The target is a nuclease from Sneathiella, possibly a single domain of it.

Target sequence: MISPMFGRYLLISLIFLLSLSESPTARAGDAAMIELEILGDPGVGFAGDCRLTTGKLPEKRYRINGTAPAKYWLPGDAARCSFAKNAGSMGRLVARLTRRGVIEVEQTSPPPFRWLTLSSTGPWGDAQGLASAARPLWQ

Starting minibinder: MEIEFKISKKEFDKLVELLAQEFSEDDYFQIQTIAQRGGKTSEKVEGELKKDKKYLILEYEDNKVKIKIIK

Here is the predicted structure of the unmutated complex.
């Protein structure tokens, strides 16, 4: 059942792991994860994205579409998210950023507004939200 | 003119939602939440009434709202 030949593959895997230890920088712990929750009136549709930054790495964009309620885990230290409700929606949209089990910021976009933005500058910085009648300056 | 009084978060949210219904996508009206390290939050609502060129400003913190109308 168990083959002694598996020792060869385990040895190769170990050598690969040692090679990785030569290359990688120290990994940040779970602090590099942000929880995004979309709440509000059940069934409210939305579309948007989050732009995530980790240290000095290039910003990464995650397209986020769905219906409330929804939850997403986003890798990064800093985040900037922008959402729009589906056109003509009269529902309430709520978005919340949580880091390490602690809510950083929560923003409500009440009807008839369409736009909702959240940002967090990092685990040691500030966070903010914005809901607006007019489209925000950038998307 | 400036008016200040105590109001619960739930009551403030109802006030803001009612105000939002008086604005359209052509209007300047926004609701901003600022959250600082340590869990302190404050909210600011700004709206321009185009007819009179007036600004309505609500500032909410520590169960108090300040309401300002300026030109």
């Amino acid at each position: 059942m168990i083959s002694p030949m598996f020792g060869r593959y385990l040895l190769i895997s170990l050598i690969f792991l040692l090679s990785l230890s030569e290359s990688p920088t120290a990994r940040a712990g779970d602090a590099a994860m942000i929880e995004l929750e979309i709440l509000g009136d059940p069934g409210v549709g939305f579309a948007g994205d989050c732009r995530l930054t980790t240290g000095k790495l290039p910003e990464k964009r995650y397209r986020i579409n769905g219906t409330a309620p929804a939850k997403y885990w986003l890798p990064g230290d800093a985040a900037r998210c922008s959402f729009a409700k589906n056109a003509g929606s009269m529902g309430r949209l709520v978005a919340r950023l949580t880091r390490r089990g602690v809510i950083e910021v929560e923003q409500t976009s009440p009807p008839p507004f369409r736009w909702l933005t959240l940002s967090s500058t990092g685990p040691w910085g500030d966070a903010q939200g914005l809901a607006s009648a007019a489209r925000p300056l950038w998307q | 003119m400036e008016i200040e009084f105590k109001i619960s978060k739930k009551e403030f949210d109802k006030l803001v939602e009612l105000l939002a219904q008086e604005f359209s996508e052509d209007d300047y009206f926004q609701i901003q939440t600022i959250a600082q390290r340590g869990g302190k939050t404050s909210e600011k609502v700004e709206g321009e009434l185009k007819k009179d060129k007036k600004y309505l400003i609500l500032e909410y913190e520590d169960n108090k709202v300040k309401i300002k109308i300026i030109k």

All structures and outcomes here were computed rather than measured, so every statement about binding is a prediction.

Candidate 1 combined A20→M and A35→Y and was far inferior to the starting design by the score. The binder's A20, in its first helix, had rested against the target's F113. Its A35, in the second strand, had touched the target's V105 and formed backbone hydrogen bonding with A127. No reliable pose emerged, perhaps because of crowding, though neither replacement could be singled out.

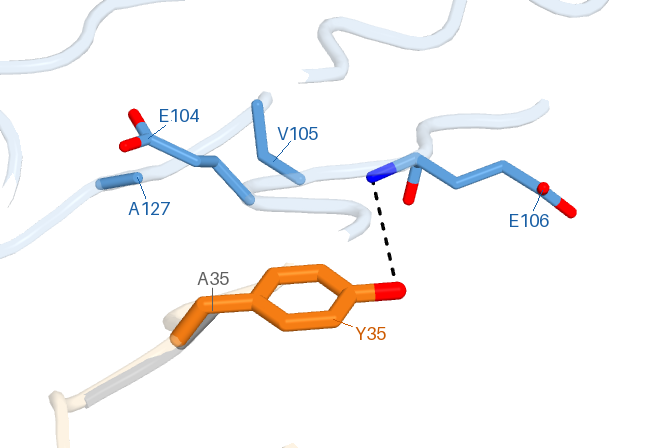
A35→Y near the target's E104, V105 and A127, with the old side chain gray, the new one orange and target residues blue. Only one of the repeated predictions is pictured each time, with dashes for its possible hydrogen bonds; only those that persist from model to model count as bonds in the text.

Candidate 2, Q30→F, underperformed in silico. Like the glutamine, the ring lay against the target's L130 and S132. Extra hydrophobic bulk at this strand position found no new partner, but the contacts did not explain the decline.

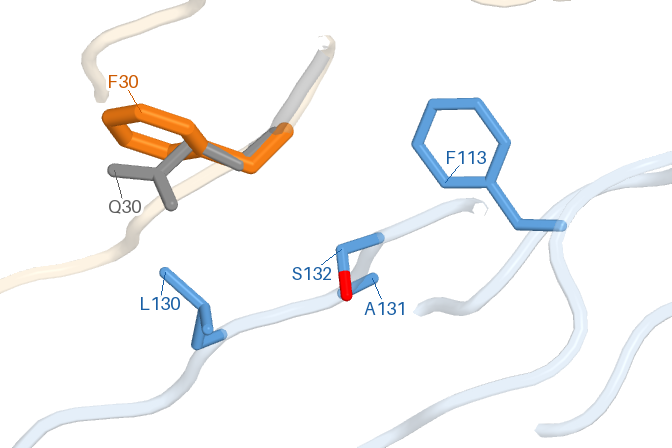
Q30→F beside the target's L130 and S132.

Candidate 3 paired F23→L with Q32→L and was predicted to weaken binding greatly. The binder's loop residue F23 had only grazed the target's P112, and leucine made no lasting contact. On the strand, Q32 had hydrogen-bonded to the target's Q128 and leaned on L130. Leucine, lacking an amide, merely brushed these residues, a plausible part of the cost.

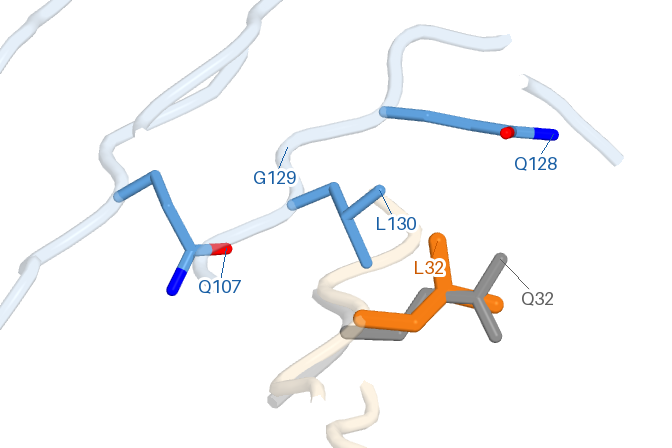
Q32→L with the target's Q107, Q128 and L130.

In candidate 4, F29→Y was predicted to be highly deleterious. The binder's F29 had packed against the target's F113 while its backbone paired with A133. With tyrosine, the complex could not be modelled confidently, suggesting that this site had no room or no partner for a hydroxyl.

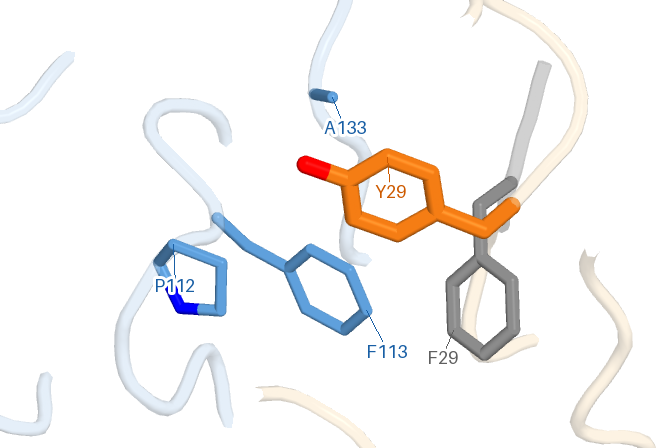
F29→Y near the target's P112, F113 and A133.

Candidate 5, carrying A35→K and R37→K, was inferior by the score. The binder's K35 kept the backbone link to the target's A127 and reached E104 and the backbone of I103, but gave up V105. In the following loop, K37 still lay against the target's W124 but lost arginine's hydrogen bond to that residue's backbone, while its own backbone bonded to D126. The new contacts apparently did not repay the losses.

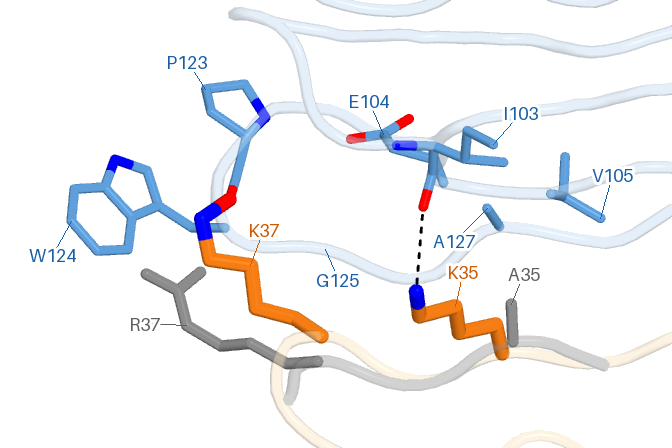
A35→K and R37→K with the target's I103, E104, V105 and W124.

Candidate 6 joined E25→T to A35→K and underperformed badly in silico. The binder's loop residue E25 had skimmed the target's A133 and A134, whereas threonine settled against P112. K35 again traded the target's V105 for I103 and E104, and the binder's E17 came away from the target's P110. The loss could not be divided between the replacements.

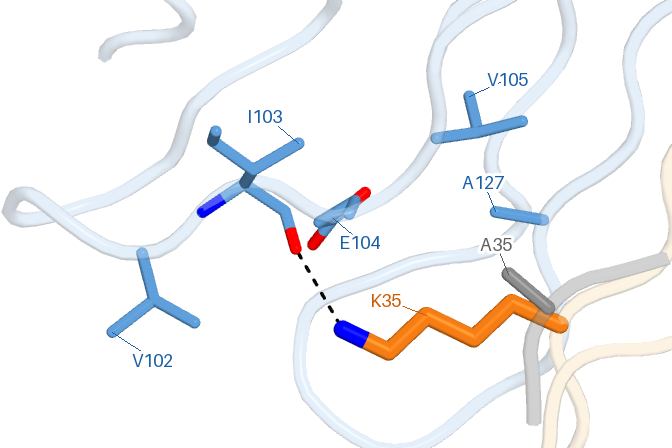
A35→K beside the target's I103, E104 and V105.

Candidate 7, with A20→I and Q36→F, was predicted to weaken binding. The binder's I20 met the target's P110 and P112 instead of F113, while F36, like the glutamine, hardly reached D126. Elsewhere the binder's E25 gained the target's P112, but E17 lost P110 and T33 lost V105. The branched side chain may have disturbed the seating of the helix, although it was not tested alone.

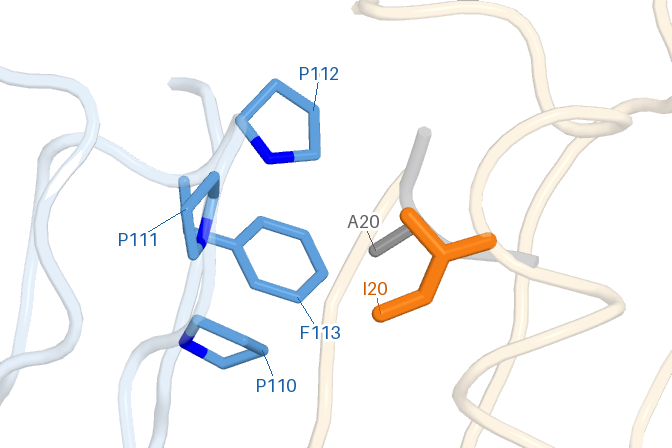
A20→I near the target's P110, P112 and F113.

A20→N, in candidate 8, was predicted to be very harmful. Where alanine had fitted against the target's F113, asparagine left no dependable pose. Together with the methionine and isoleucine candidates, this suggested that the helix needed a small, nonpolar side chain here.

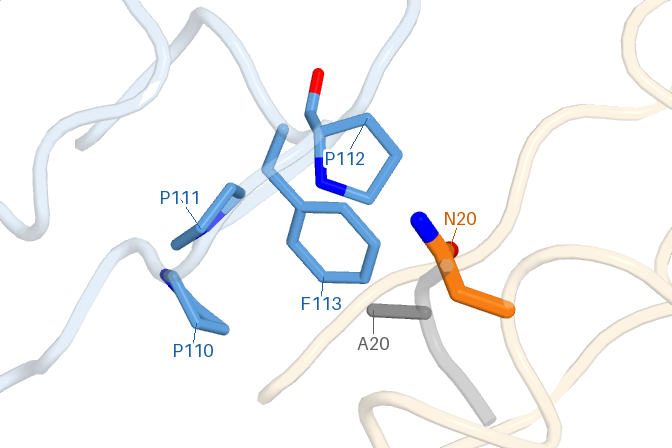
A20→N with the target's P110, P112 and F113.

Candidate 9 made the replacement F23→Y and fell far below the running best by the score. Both rings had only marginal contact with the target's P112, so the interface offered no explanation. Phenylalanine may have supported the binder's own fold, which would also fit the leucine result.

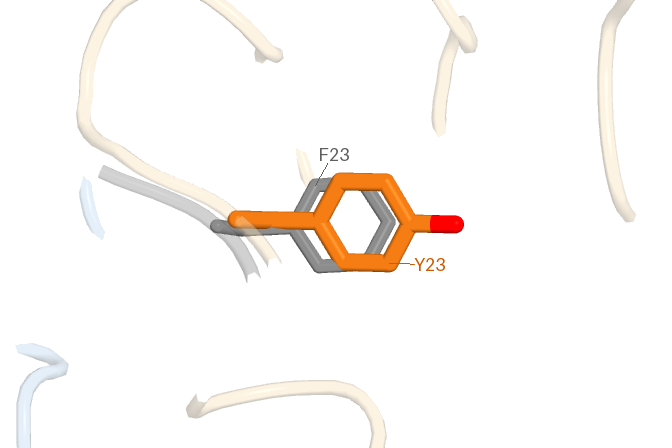
F23→Y, with no target residue near enough to be drawn.

Together, I34→V and A35→K in candidate 10 were predicted to be strongly deleterious. At binder strand position 34, either side chain only brushed the target's A127 and Q128. K35 once more reached the target's I103 and E104 at the expense of V105. Every lysine candidate had underperformed, though always alongside another replacement.

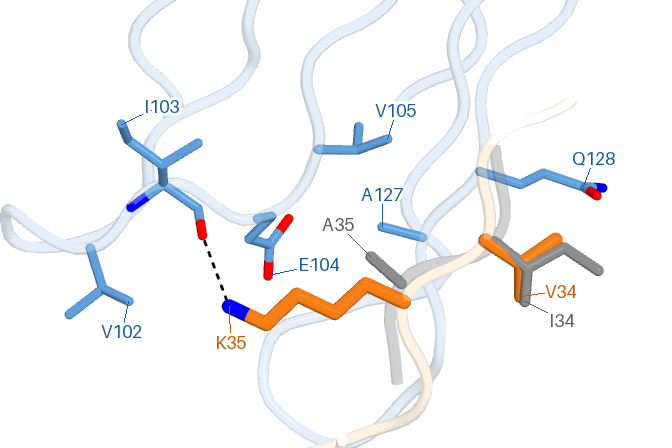
I34→V and A35→K near the target's E104, V105, A127 and Q128.

Candidate 11 combined E17→D with Q36→Y and was predicted to weaken binding sharply. On the binder's helix, the shorter aspartate kept the salt bridge to the target's R92 but no longer packed against P110. Y36 remained at the fringe of the target's D126. These modest changes did not account for so large a drop.

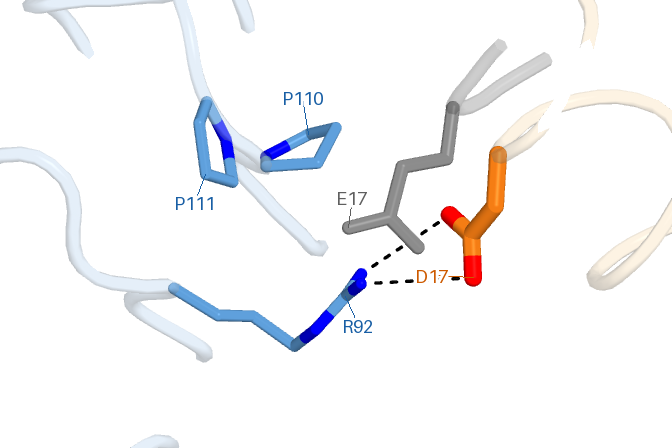
E17→D with the target's R92 and P110.

Candidate 12, R37→Q, underperformed in silico. Glutamine still rested on the target's W124 but made no hydrogen bond to its backbone. Lysine had lost the same bond, so arginine's long reach and guanidinium group probably suited this target loop.

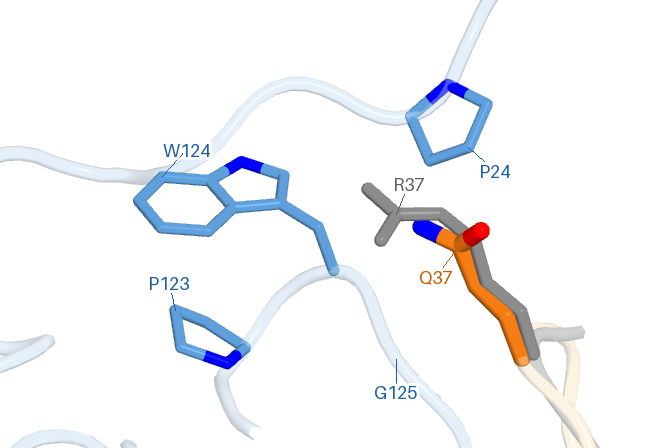
R37→Q beside the target's P123, W124 and G125.

For candidate 13, A35→G was predicted to be harmful. Backbone pairing with the target's A127 survived, but the contact with V105 disappeared with the methyl group. Glycine also tends to loosen a strand. Alanine seemed to be the size that fitted, since the larger residues tried had also fared poorly.

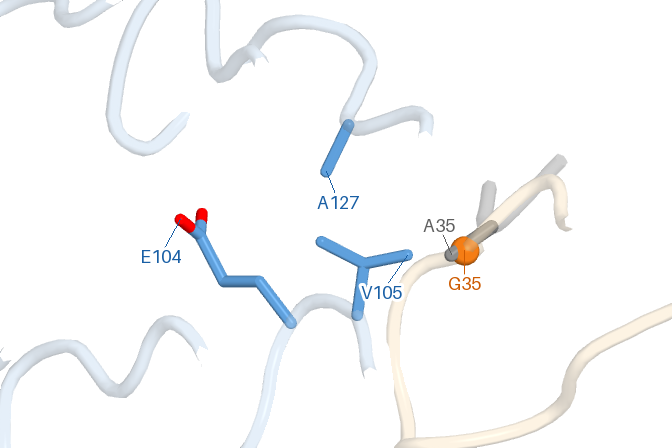
A35→G near the target's V105 and A127.

Candidate 14 paired E17→D with Q30→N and outperformed the starting design in silico, becoming the running best. The binder's D17 held the salt bridge to the target's R92 without touching P110, and N30 kept L130 while releasing S132. The contacts did not explain the gain. E17→D had also appeared in a much poorer candidate, so its effect may have depended on, or been masked by, the accompanying replacement. Both were carried forward.

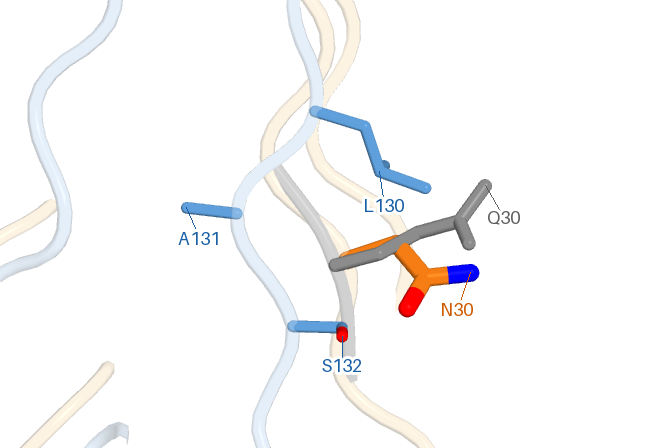
Q30→N with the target's L130, A131 and S132.

In candidate 15, E25→L was far inferior to the new running best by the score. Leucine pressed against the target's P112 and A133, and the binder shifted. Its R37 gained a hydrogen bond to the backbone of the target's W124, but F29 lost its backbone pairing with A133, and I31 its backbone hydrogen bond to Q107. As with threonine, a new contact with the target's P112 came with a poorer result, here probably because the strand was displaced.

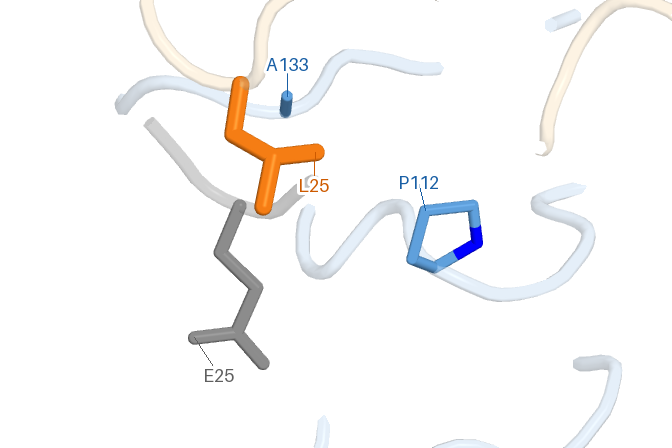
E25→L near the target's P112 and A133, with the old binder laid onto the new pose.

Candidate 16, with F29→Y and N30→L, was predicted to be severely deleterious. The binder's F29 and N30 had lain against the target's F113 and L130, respectively, and the variant yielded no trustworthy pose. Tyrosine alone had done the same earlier, so little could be learned about the leucine.

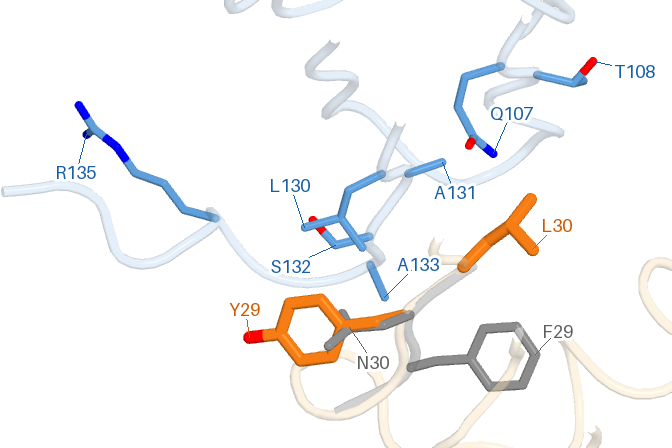
F29→Y and N30→L near the target's L130, S132 and A133, with the variant laid onto the earlier design's pose.

Candidate 17, I31→W, was predicted to strengthen binding and became the running best. Tryptophan preserved the binder's backbone hydrogen bonds to the target's Q107 and A131 and its packing against P110 and F113, and it also reached T108. The broad indole probably covered this largely nonpolar patch more fully. The binder's A20 lost the target's F113, but F29 gained P112, I34 gained Q128 and Q36 gained D126.

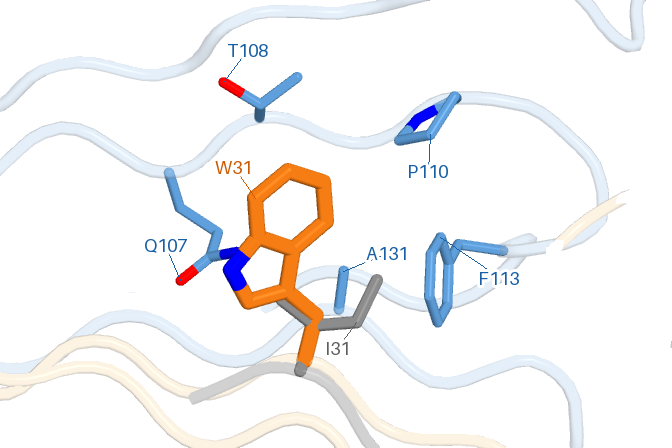
I31→W with the target's Q107, T108, P110 and F113.

Candidate 17 was the best design overall, carrying E17→D, Q30→N and I31→W. It was far superior to the start by the score, and its interface was modelled with confidence.

Final minibinder: MEIEFKISKKEFDKLVDLLAQEFSEDDYFNWQTIAQRGGKTSEKVEGELKKDKKYLILEYEDNKVKIKIIK

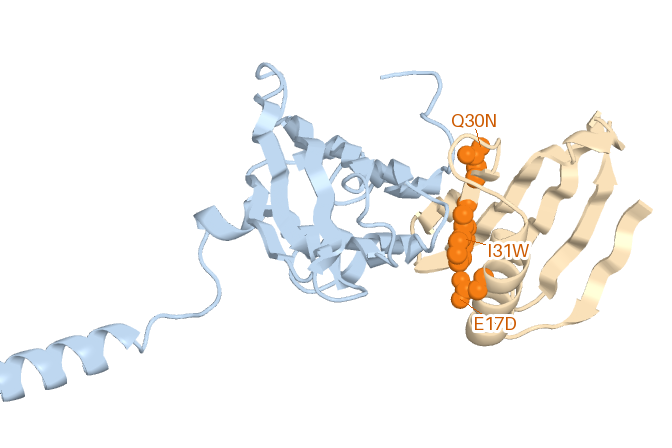
The final complex, with the target pale blue, the binder pale orange and the side chains that differ from the start as orange spheres.

Against this target, the predictions favored a binder strand paired along the target's backbone, with binder positions 29, 31, 33 and 35 bonded to A133, A131, G129 and A127. In the final model, the binder's D26 and D27 extended this backbone bonding at the target's A133 and A134. The preferred side chains were phenylalanine at binder position 29 and tryptophan at 31, covering the target's P110, P112 and F113, and alanine at 35 against V105.

The favored polar contacts ran from an acid at binder position 17 to the target's R92, from glutamine at 32 to Q128, from threonine at 33 (never varied) to Q107, and from arginine at 37 to the backbone of W124. A small amide at binder position 30 sat against the target's L130 and S132, and the retained glutamate at 25 ended up against M90.

On the binder, the predictions argued against tyrosine at 23 or 29, asparagine at 20, leucine at 25, phenylalanine at 30, glycine at 35 and glutamine at 37. Larger residues at 20 and 35, aromatics at 36 and leucine at 32 were also disfavored, though only in combinations. Added bulk was predicted to help at position 31, where it extended the packing and left the backbone pairing intact.